The site on this toxin is a greasy, ring-rich patch with polar edges. A binder has to cover exposed phenylalanine side chains with well-fitted hydrophobic groups. Around them it must also satisfy backbone groups, an asparagine, a glutamine and an arginine that would otherwise lose their contacts with water. Too little grease wastes the patch, and a misplaced charge or a bulky group can spoil the fit.

The target is a BrnT family toxin from Gemmatimonadota, and the binder is a nanobody. Every structure here, and the direction of every change in binding, comes from computation and has not been confirmed by measurement.

Target sequence: MAILPDYFPDLEGFQWDAGNQAKNWDGHQVASGEIEQSFFNRPVIVAADRKHSRVEARHYLLGRSNEGRELTITFTIRGRLIRPIMARPMSRRERREYAQRKAVEAEGT

Starting nanobody sequence: QVQLVESGGGLVQAGGSLRLSCAASGFILNIGIIAWYRQAPGKEREWVAAISLIDGSTKYADSVKGRFTISRDNAKNTVYLQMNSLKPEDTAVYYCYVRRFRDYWGQGTQVTVSA

A model of the two together, with the target as the first chain:
């Protein structure tokens, strides 16, 4: 049971441009497909990234690719599109939080 | 605004085939996951098959592997479930489910497989 932000129902897709298209592959070997998949595999954890929201609001998602790769994705919203900024493997703390969410959803079925 | 409409259900003899359709309106089936679920009388809803729209990968419940095929037609904004070698235990209401940035369920279509 993911708690999703109020803006999610209005979203229509993802924005990929020259500024973000290859960036996450080069740094962390995260393909754009893996980033998109992470939004749709449950569970997800989504929160505001208040540290970097002074110019444009940022958000992060903890999620999982189709192959099971656990990823942290930072993104912003442009119109009705998600624009990914950064994607990387989860930290140890993030994986612990994500594992707790998986356990709660499995038990609460 | 957003609707999922299943069709193609009906009565069929064991060993027969049916093709279910799930047509979407109000959004384009270009991202997310589409799945089929089914629910027999007195039983819990169970997952049957899924397709990831981003990479086209598919997954099937063990009970239907080799008999059912999920596919999509982007031009028609529609997903299909081809059901072959049907058995009486496949009798259920079949539901289309779409996961995008929120979840959507169809109203279901009845499939009845007679011995």
């Amino acid at each position: 049971m993911a708690i999703l932000p109020d803006y999610f129902p209005d979203l229509e897709g993802f924005q990929w441009d020259a500024g973000n298209q290859a960036k996450n592959w080069d740094g962390h070997q995260v393909a754009s497909g893996e980033i998109e998949q992470s939004f749709f595999n449950r569970p997800v954890i989504v929160a505001a990234d208040r540290k970097h929201s002074r110019v444009e609001a940022r958000h992060y998602l903890l999620g999982r690719s189709n192959e099971g790769r656990e990823l942290t994705i930072t993104f912003t919203i442009r119109g009705r599109l998600i624009r990914p900024i950064m994607a990387r493997p989860m930290s140890r703390r993030e994986r612990r939080e994500y594992a707790q969410r998986k356990a709660v959803e499995a038990e609460g079925t | 605004q957003v609707q999922l409409v299943e069709s193609g259900g009906g009565l069929v003899q064991a060993g027969g085939s049916l093709r279910l359709s799930c047509a979407a309106s109000g959004f384009i089936l270009n991202i997310g996951i589409i799945a089929w679920y089914r629910q027999a009388p007195g039983k819990e809803r169970e997952w049957v098959a899924a397709i990831s729209l981003i990479d086209g990968s598919t997954k099937y419940a063990d009970s239907v592997k080799g008999r059912f095929t999920i596919s999509r037609d982007n031009a028609k904004n529609t997903v299909y479930l081809q059901m072959n070698s049907l058995k009486p235990e496949d009798t259920a209401v079949y539901y289309c489910y779409v996961r995008r940035f929120r979840d959507y369920w169809g109203q279901g279509t009845q499939v009845t497989v007679s011995a």

Numbering runs sequentially along each chain, so the nanobody positions do not follow a standard antibody scheme.

In the starting model, the binder's Phe101, in CDR3, sits at the center, against the target's Phe8, Leu11, Gly13, Phe14, Phe39, Phe40 and Ile82. Binder residues Ile31 and Ile33 in CDR1 and Ile54 in CDR2 add hydrophobic cover, all three touching target Phe40. Around them, binder Ser52 and Asp55 hydrogen-bond to target Asn66, Arg100 reaches the backbone of target Glu12, and Asp103 forms a salt bridge with target Arg42. This design is the first incumbent.

## Variant 1: I54L

The mutation I54L, in CDR2, is predicted to bind worse, so the incumbent stays. Ile54 rests against the target's Glu36, Gln37 and Phe40. Leu54 is equally greasy and the same size, but the model gives no dependable placement for it. The likely issue is shape, since the two side chains branch at different points.

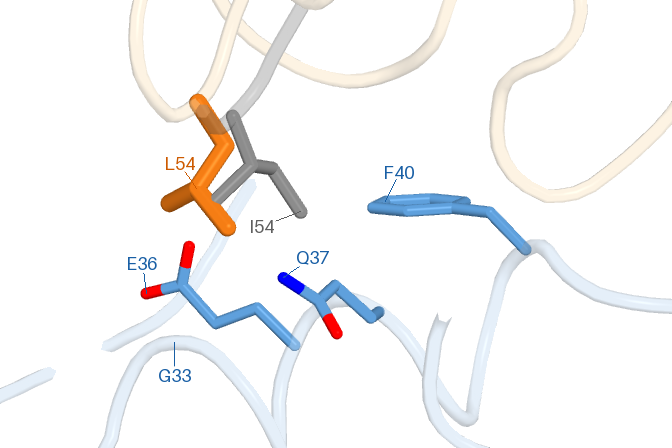
Close-up of I54L near target residues Glu36, Gln37 and Phe40, with the old side chain in gray, the new one in orange and the target's residues in blue. Here and below, any dashes link polar atoms that lie close in one sampled model; some don't hold up in repeat predictions, and the text doesn't count them.

## Variant 2: R100L

With R100L, in CDR3, predicted affinity is much lower, and the incumbent is kept. The Arg100 side chain hydrogen-bonds to the backbone of target Glu12. Leucine has no polar group with which to replace that bond, which probably accounts for at least part of the loss. Its modelled position is too uncertain to read new contacts from.

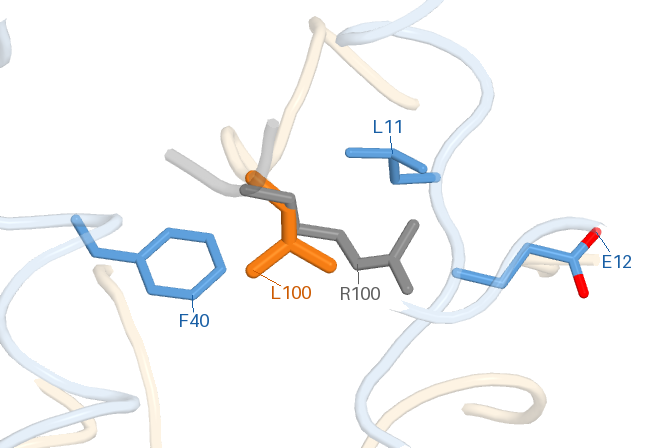
Close-up of R100L, with target residues Leu11, Glu12 and Phe40.

## Variant 3: R99M

R99M, also in CDR3, has a negative predicted effect, and the incumbent remains. Arg99 lies along target Phe40 and Arg42 and hydrogen-bonds to the backbone of Phe40. It also places one positive charge near another, at Arg42. Methionine removes that repulsion but gives up the hydrogen-bonding group too, and this may be the larger cost. No trustworthy pose emerges for Met99.

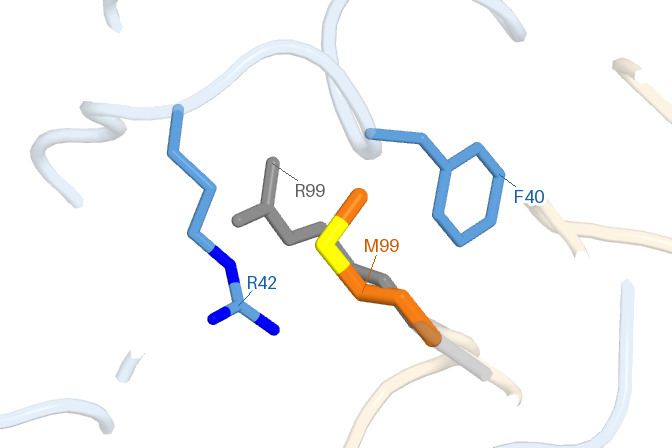
Close-up of R99M beside target residues Phe40 and Arg42.

## Variant 4: G32D

G32D, in CDR1, is predicted to bind far worse and is not carried forward. Gly32 makes only marginal contact with target Phe40. Aspartate brings both bulk and a negative charge to a spot beside a greasy ring, a plausible reason for the drop. The model cannot place the new side chain with confidence.

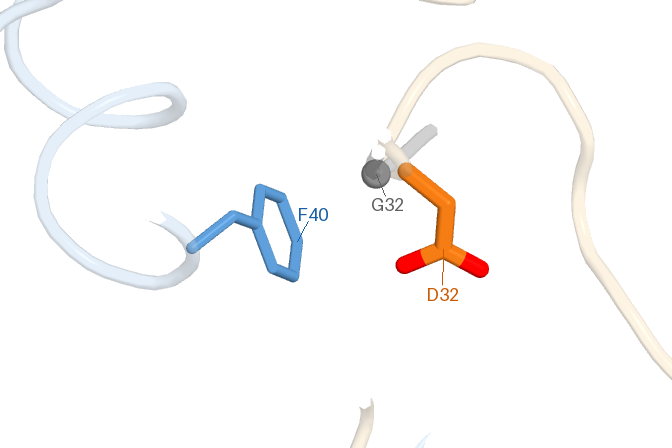
Close-up of G32D laid onto the earlier design's pose, with target residue Phe40.

## Variant 5: F101L

For F101L, predicted affinity falls sharply, and the incumbent holds. Phe101 is the central CDR3 contact, touching three target phenylalanines as well as Leu11, Gly13, Phe40's neighbor Phe39 and Ile82. Leucine is still hydrophobic but smaller and without a ring, so it probably fills this pocket less well. Its own contacts remain unresolved.

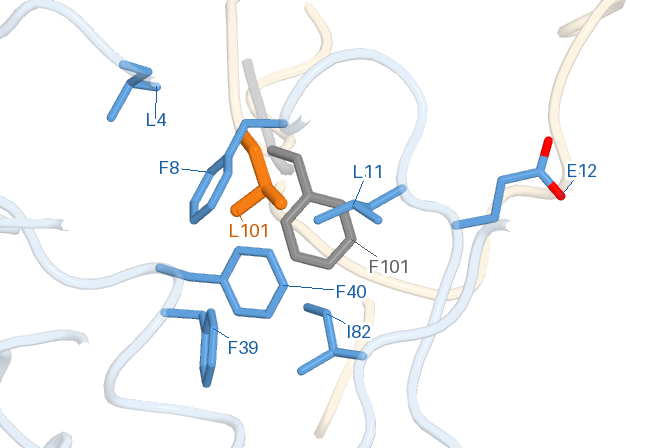
Close-up of F101L among target residues Phe8, Leu11, Phe40 and Ile82.

## Variant 6: R102G

R102G, at the next CDR3 position, is predicted to bind much worse, leaving the incumbent in place. Arg102 lies against target Pro9. Glycine has no side chain with which to cover that proline, and the missing contact is a reasonable, if partial, explanation. The variant's interface is not modelled reliably.

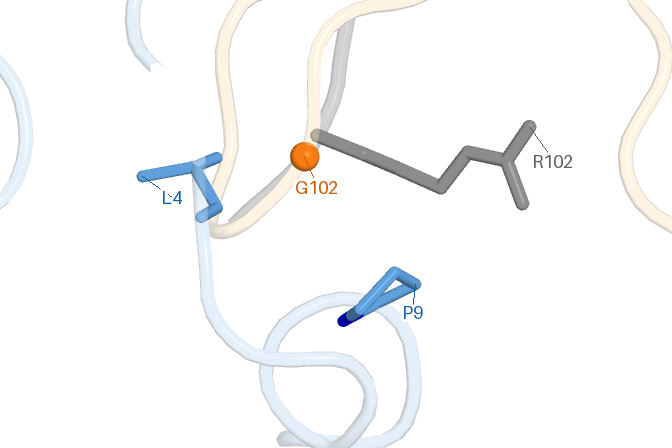
Close-up of R102G, with target residues Leu4 and Pro9.

## Variant 7: I33F

The predicted effect of I33F, in CDR1, is strongly negative, so the incumbent stays. Ile33 touches target Phe40. A second aromatic ring might seem a natural partner for that phenylalanine, yet phenylalanine is larger than isoleucine and may simply not fit. Phe33 has no settled position in the model.

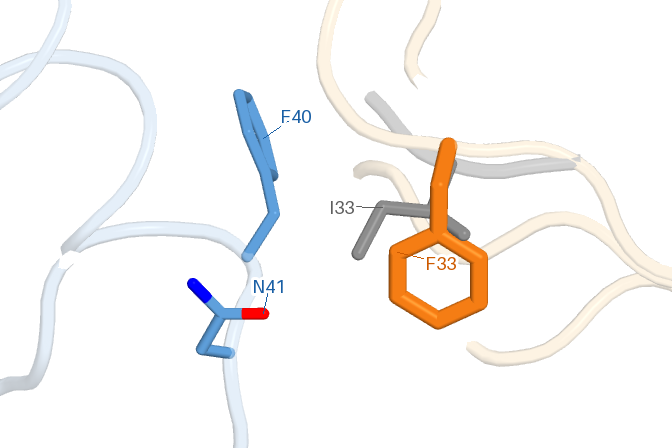
Close-up of I33F laid onto the earlier design's pose, with target residues Phe40 and Asn41.

## Variant 8: D55Y

D55Y, in CDR2, sends predicted affinity down by a large margin, and the incumbent is retained. Asp55 hydrogen-bonds to target Gln37 and Asn66. Tyrosine has a polar hydroxyl but is far bulkier and lacks the carboxylate, so it is probably a poor substitute. Where its ring would go is unclear.

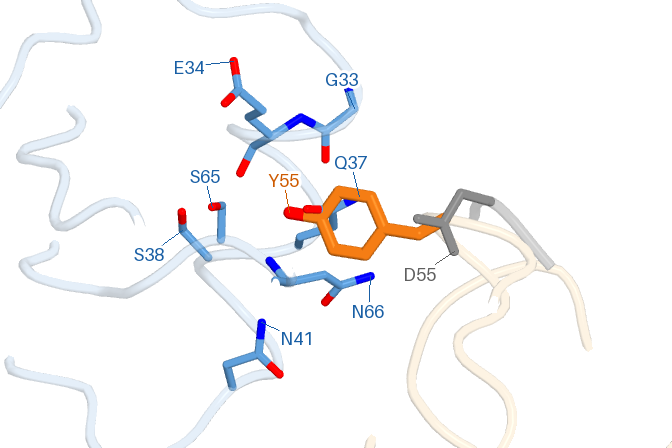
Close-up of D55Y laid onto the earlier design's pose, with target residues Gln37, Asn41 and Asn66.

## Variant 9: I31Q

I31Q, in CDR1, is predicted to bind far worse, and the incumbent is unchanged. Ile31 covers target Phe14 and Phe40. Glutamine is similar in length but polar, and burying its amide against two aromatic rings is likely to be costly. The model offers no firm pose in which it finds other partners.

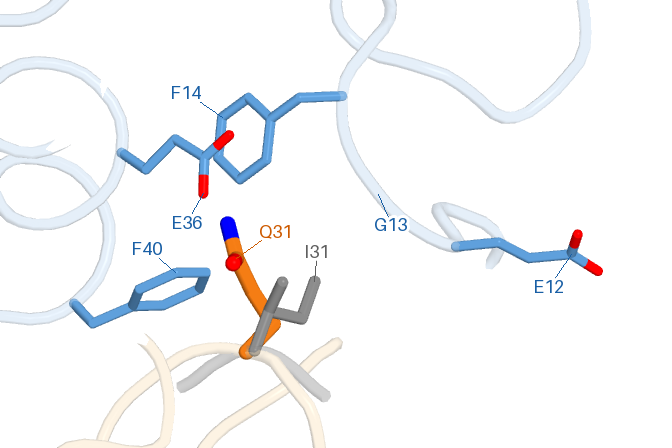
Close-up of I31Q laid onto the earlier design's pose, with target residues Glu12, Phe14 and Phe40.

## Variant 10: R100V

With R100V, predicted affinity is again much lower, and the incumbent survives. As with leucine here, valine cannot supply the side-chain hydrogen bond that Arg100 makes to the backbone of target Glu12. That shared deficit is the simplest inference. Val100 is not placed confidently.

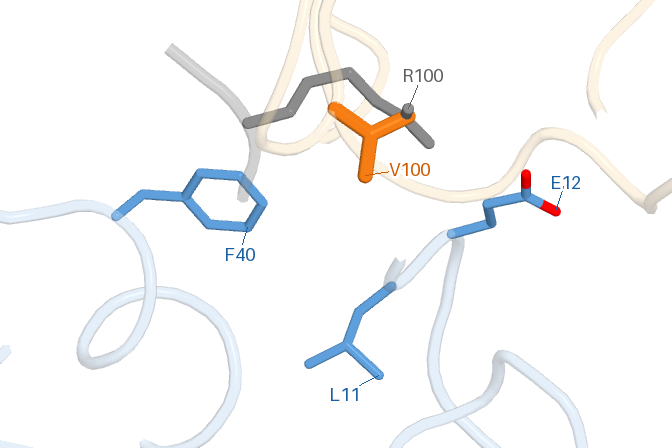
Close-up of R100V, with target residues Leu11, Glu12 and Phe40.

## Variant 11: F101V

F101V is predicted to bind much worse and is set aside. Valine is smaller still than leucine and, like it, has no aromatic ring, so both variants fit the idea that the target's cluster of Phe8, Phe14 and Phe40 needs a large, flat group at its center. Here too the modelled pose is unreliable.

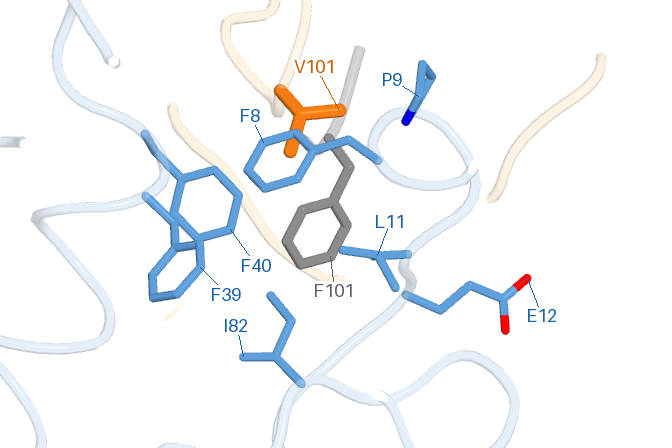
Close-up of F101V among target residues Phe8, Leu11, Phe40 and Ile82.

## Variant 12: S52D

The predicted effect of S52D, in CDR2, is negative and large, and the incumbent is kept. Ser52 shares target Asn66 with binder Asp55, each hydrogen-bonding to it. Aspartate can also form hydrogen bonds, but it puts a second negative charge near the same asparagine, which may be what hurts. Its contacts cannot be read with confidence.

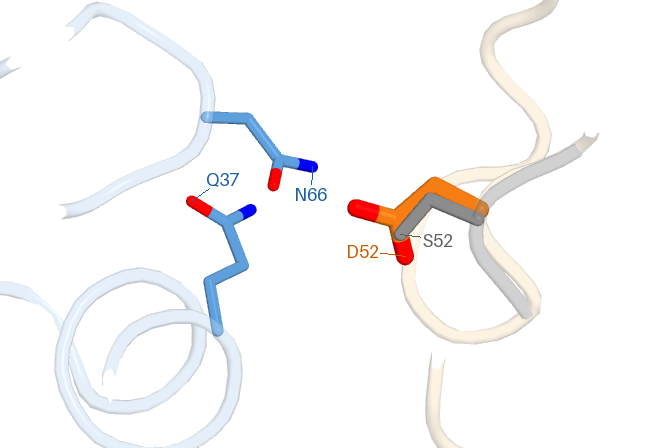
Close-up of S52D laid onto the earlier design's pose, with target residues Gln37 and Asn66.

## Variant 13: I33S

For I33S, predicted affinity drops a long way, and the incumbent stands. Serine is small and polar, so it is likely to cover target Phe40 poorly. Together with I33F, this suggests a position that suits a hydrophobic group of medium size. The serine variant's pose is itself uncertain.

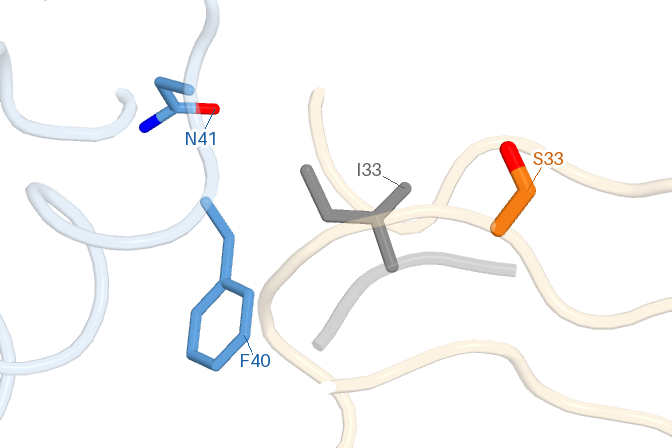
Close-up of I33S, with target residues Phe40 and Asn41.

## Variant 14: R100Y

R100Y is predicted to bind far worse, so nothing changes in the incumbent. Unlike leucine and valine, tyrosine can hydrogen-bond through its side chain, but it has neither arginine's positive charge nor its flexible reach. Either could matter near target Glu12. The model does not show a dependable alternative contact.

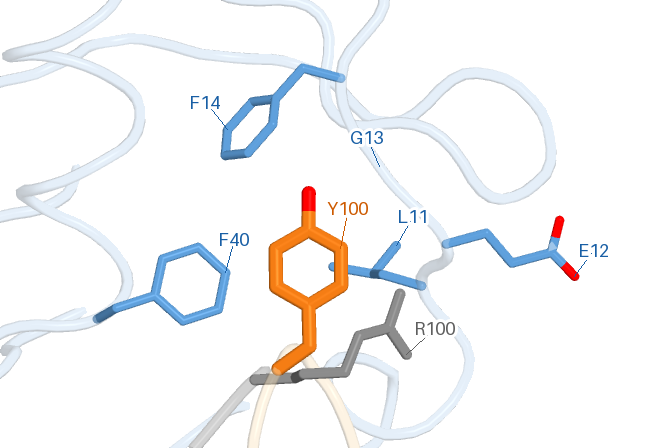
Close-up of R100Y, with target residues Leu11, Glu12, Phe14 and Phe40.

## Variant 15: I34V

I34V, in CDR1, is predicted to bind better and becomes the new incumbent. Neither Ile34 nor Val34 has a steady contact with the target, so the contacts do not explain the gain. The change removes one carbon and keeps the residue hydrophobic; an indirect effect through the loop is possible, but nothing here demonstrates it.

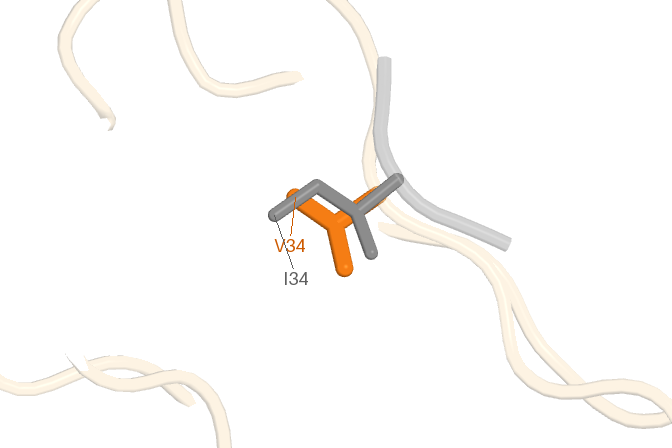
Close-up of I34V, where no target residue is close enough to be drawn.

## Variant 16: I31V

Added to the incumbent carrying Val34, I31V raises predicted affinity again and is carried forward. Val31 still covers target Phe14 and Phe40, as Ile31 did. Meanwhile the side chain of binder Asn30 gains a hydrogen bond to the backbone of target Glu12. The slightly smaller valine may make room for that neighbor while preserving the greasy contact.

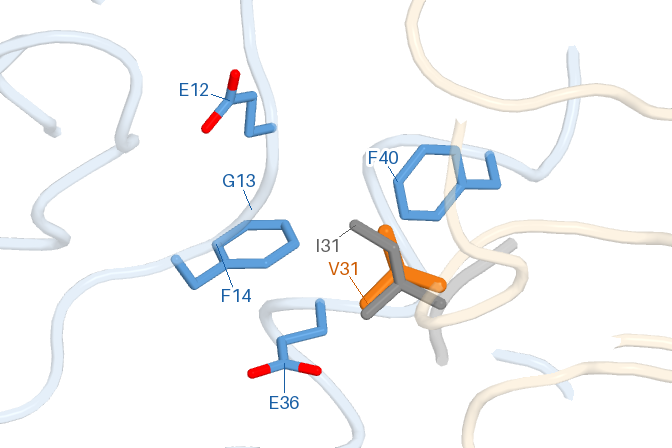
Close-up of I31V, with target residues Glu12, Phe14 and Phe40.

## Variant 17: R99H

Made on the incumbent with Val31 and Val34, R99H is predicted to bind much worse and is dropped. Arg99 now rests on target Phe40 and Arg42, without the earlier hydrogen bond to the backbone of Phe40. Histidine is shorter, and probably cannot cover both residues in the same way. Its pose is not resolved.

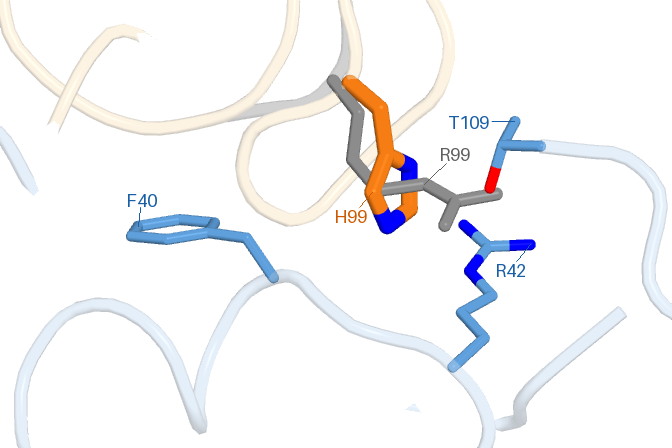
Close-up of R99H laid onto the earlier design's pose, with target residues Phe40, Arg42 and Thr109.

## Variant 18: R99N

R99N also brings a large fall in predicted affinity, and the incumbent stays. This time the model does show contacts: the Asn99 side chain hydrogen-bonds to the backbone of target Phe40, but the packing on Phe40 and Arg42 is gone, and binder Ile54 loses its contact with target Gly33. One hydrogen bond apparently does not make up for the reach of a long side chain.

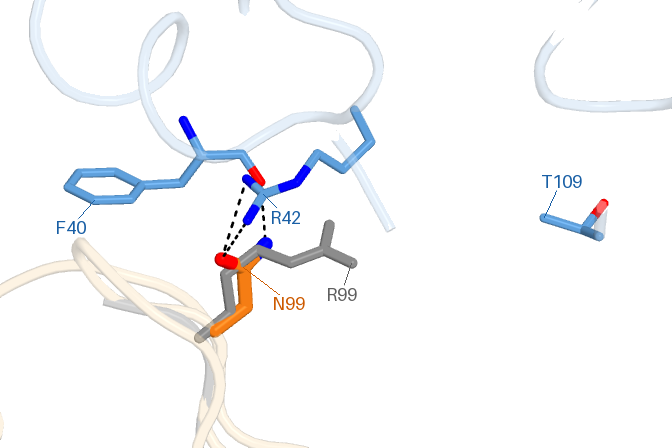
Close-up of R99N, with target residues Phe40, Arg42 and Thr109.

## Variant 19: G32Y

With G32Y, predicted affinity is far lower, and the incumbent is unchanged. Tyrosine is aromatic and uncharged, unlike the aspartate tried here before, yet it fares badly too. What the two share is added bulk where glycine has none, so lack of space is the likelier common cause. Tyr32 has no reliable placement.

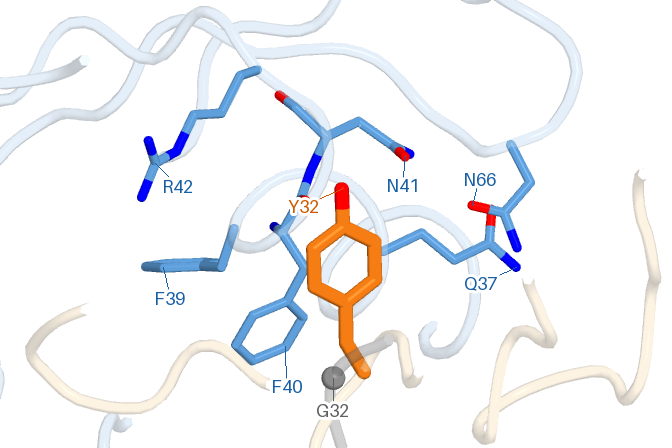
Close-up of G32Y laid onto the earlier design's pose, with target residues Gln37, Phe40, Arg42 and Asn66.

## The final design

The best design is the incumbent with I31V + I34V, and it is predicted to bind far better than the starting nanobody. Its interface is modelled with moderate confidence.

Final nanobody sequence: QVQLVESGGGLVQAGGSLRLSCAASGFILNVGIVAWYRQAPGKEREWVAAISLIDGSTKYADSVKGRFTISRDNAKNTVYLQMNSLKPEDTAVYYCYVRRFRDYWGQGTQVTVSA

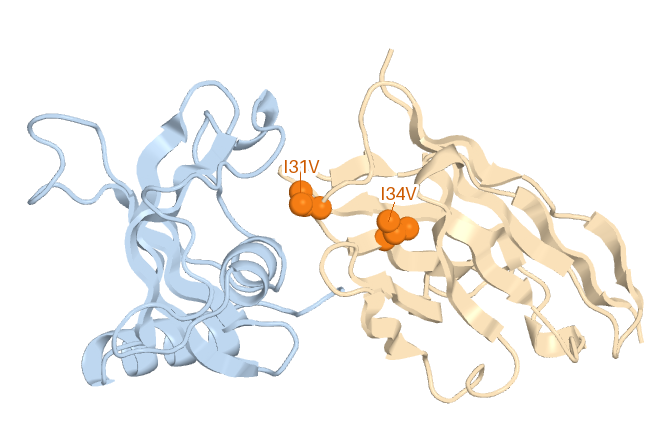
The whole final complex, with the target in pale blue, the binder in pale orange and the side chains that differ from the start as orange spheres.

## What this target wants from a binder

The predictions favor a large aromatic side chain at binder position 101, sunk among target Phe8, Phe14 and Phe40; smaller aliphatic groups fall well short. Around it, they favor compact, branched hydrophobics: valine at 31, and isoleucine at 33 and 54. Polar replacements at 31 and 33 do badly, as does a larger ring at 33, and even leucine at 54 is worse.

At the edges, arginine is preferred at 99, 100 and 102. Position 100 serves the backbone of target Glu12, and position 102 covers Pro9. Position 99 is less clear: arginine is favored despite its like charge near target Arg42, and neither removing the charge nor keeping one hydrogen bond replaces it. Ser52 and Asp55 look well matched to target Asn66, while extra charge at 52 or bulk at 55 is best avoided. Asp103, which pairs with target Arg42, was never varied, so its importance is only inferred from its contact.

Glycine is favored at 32, where both side chains tried are costly. Valine at 34 helps without touching the target, a reminder that contacts do not account for everything.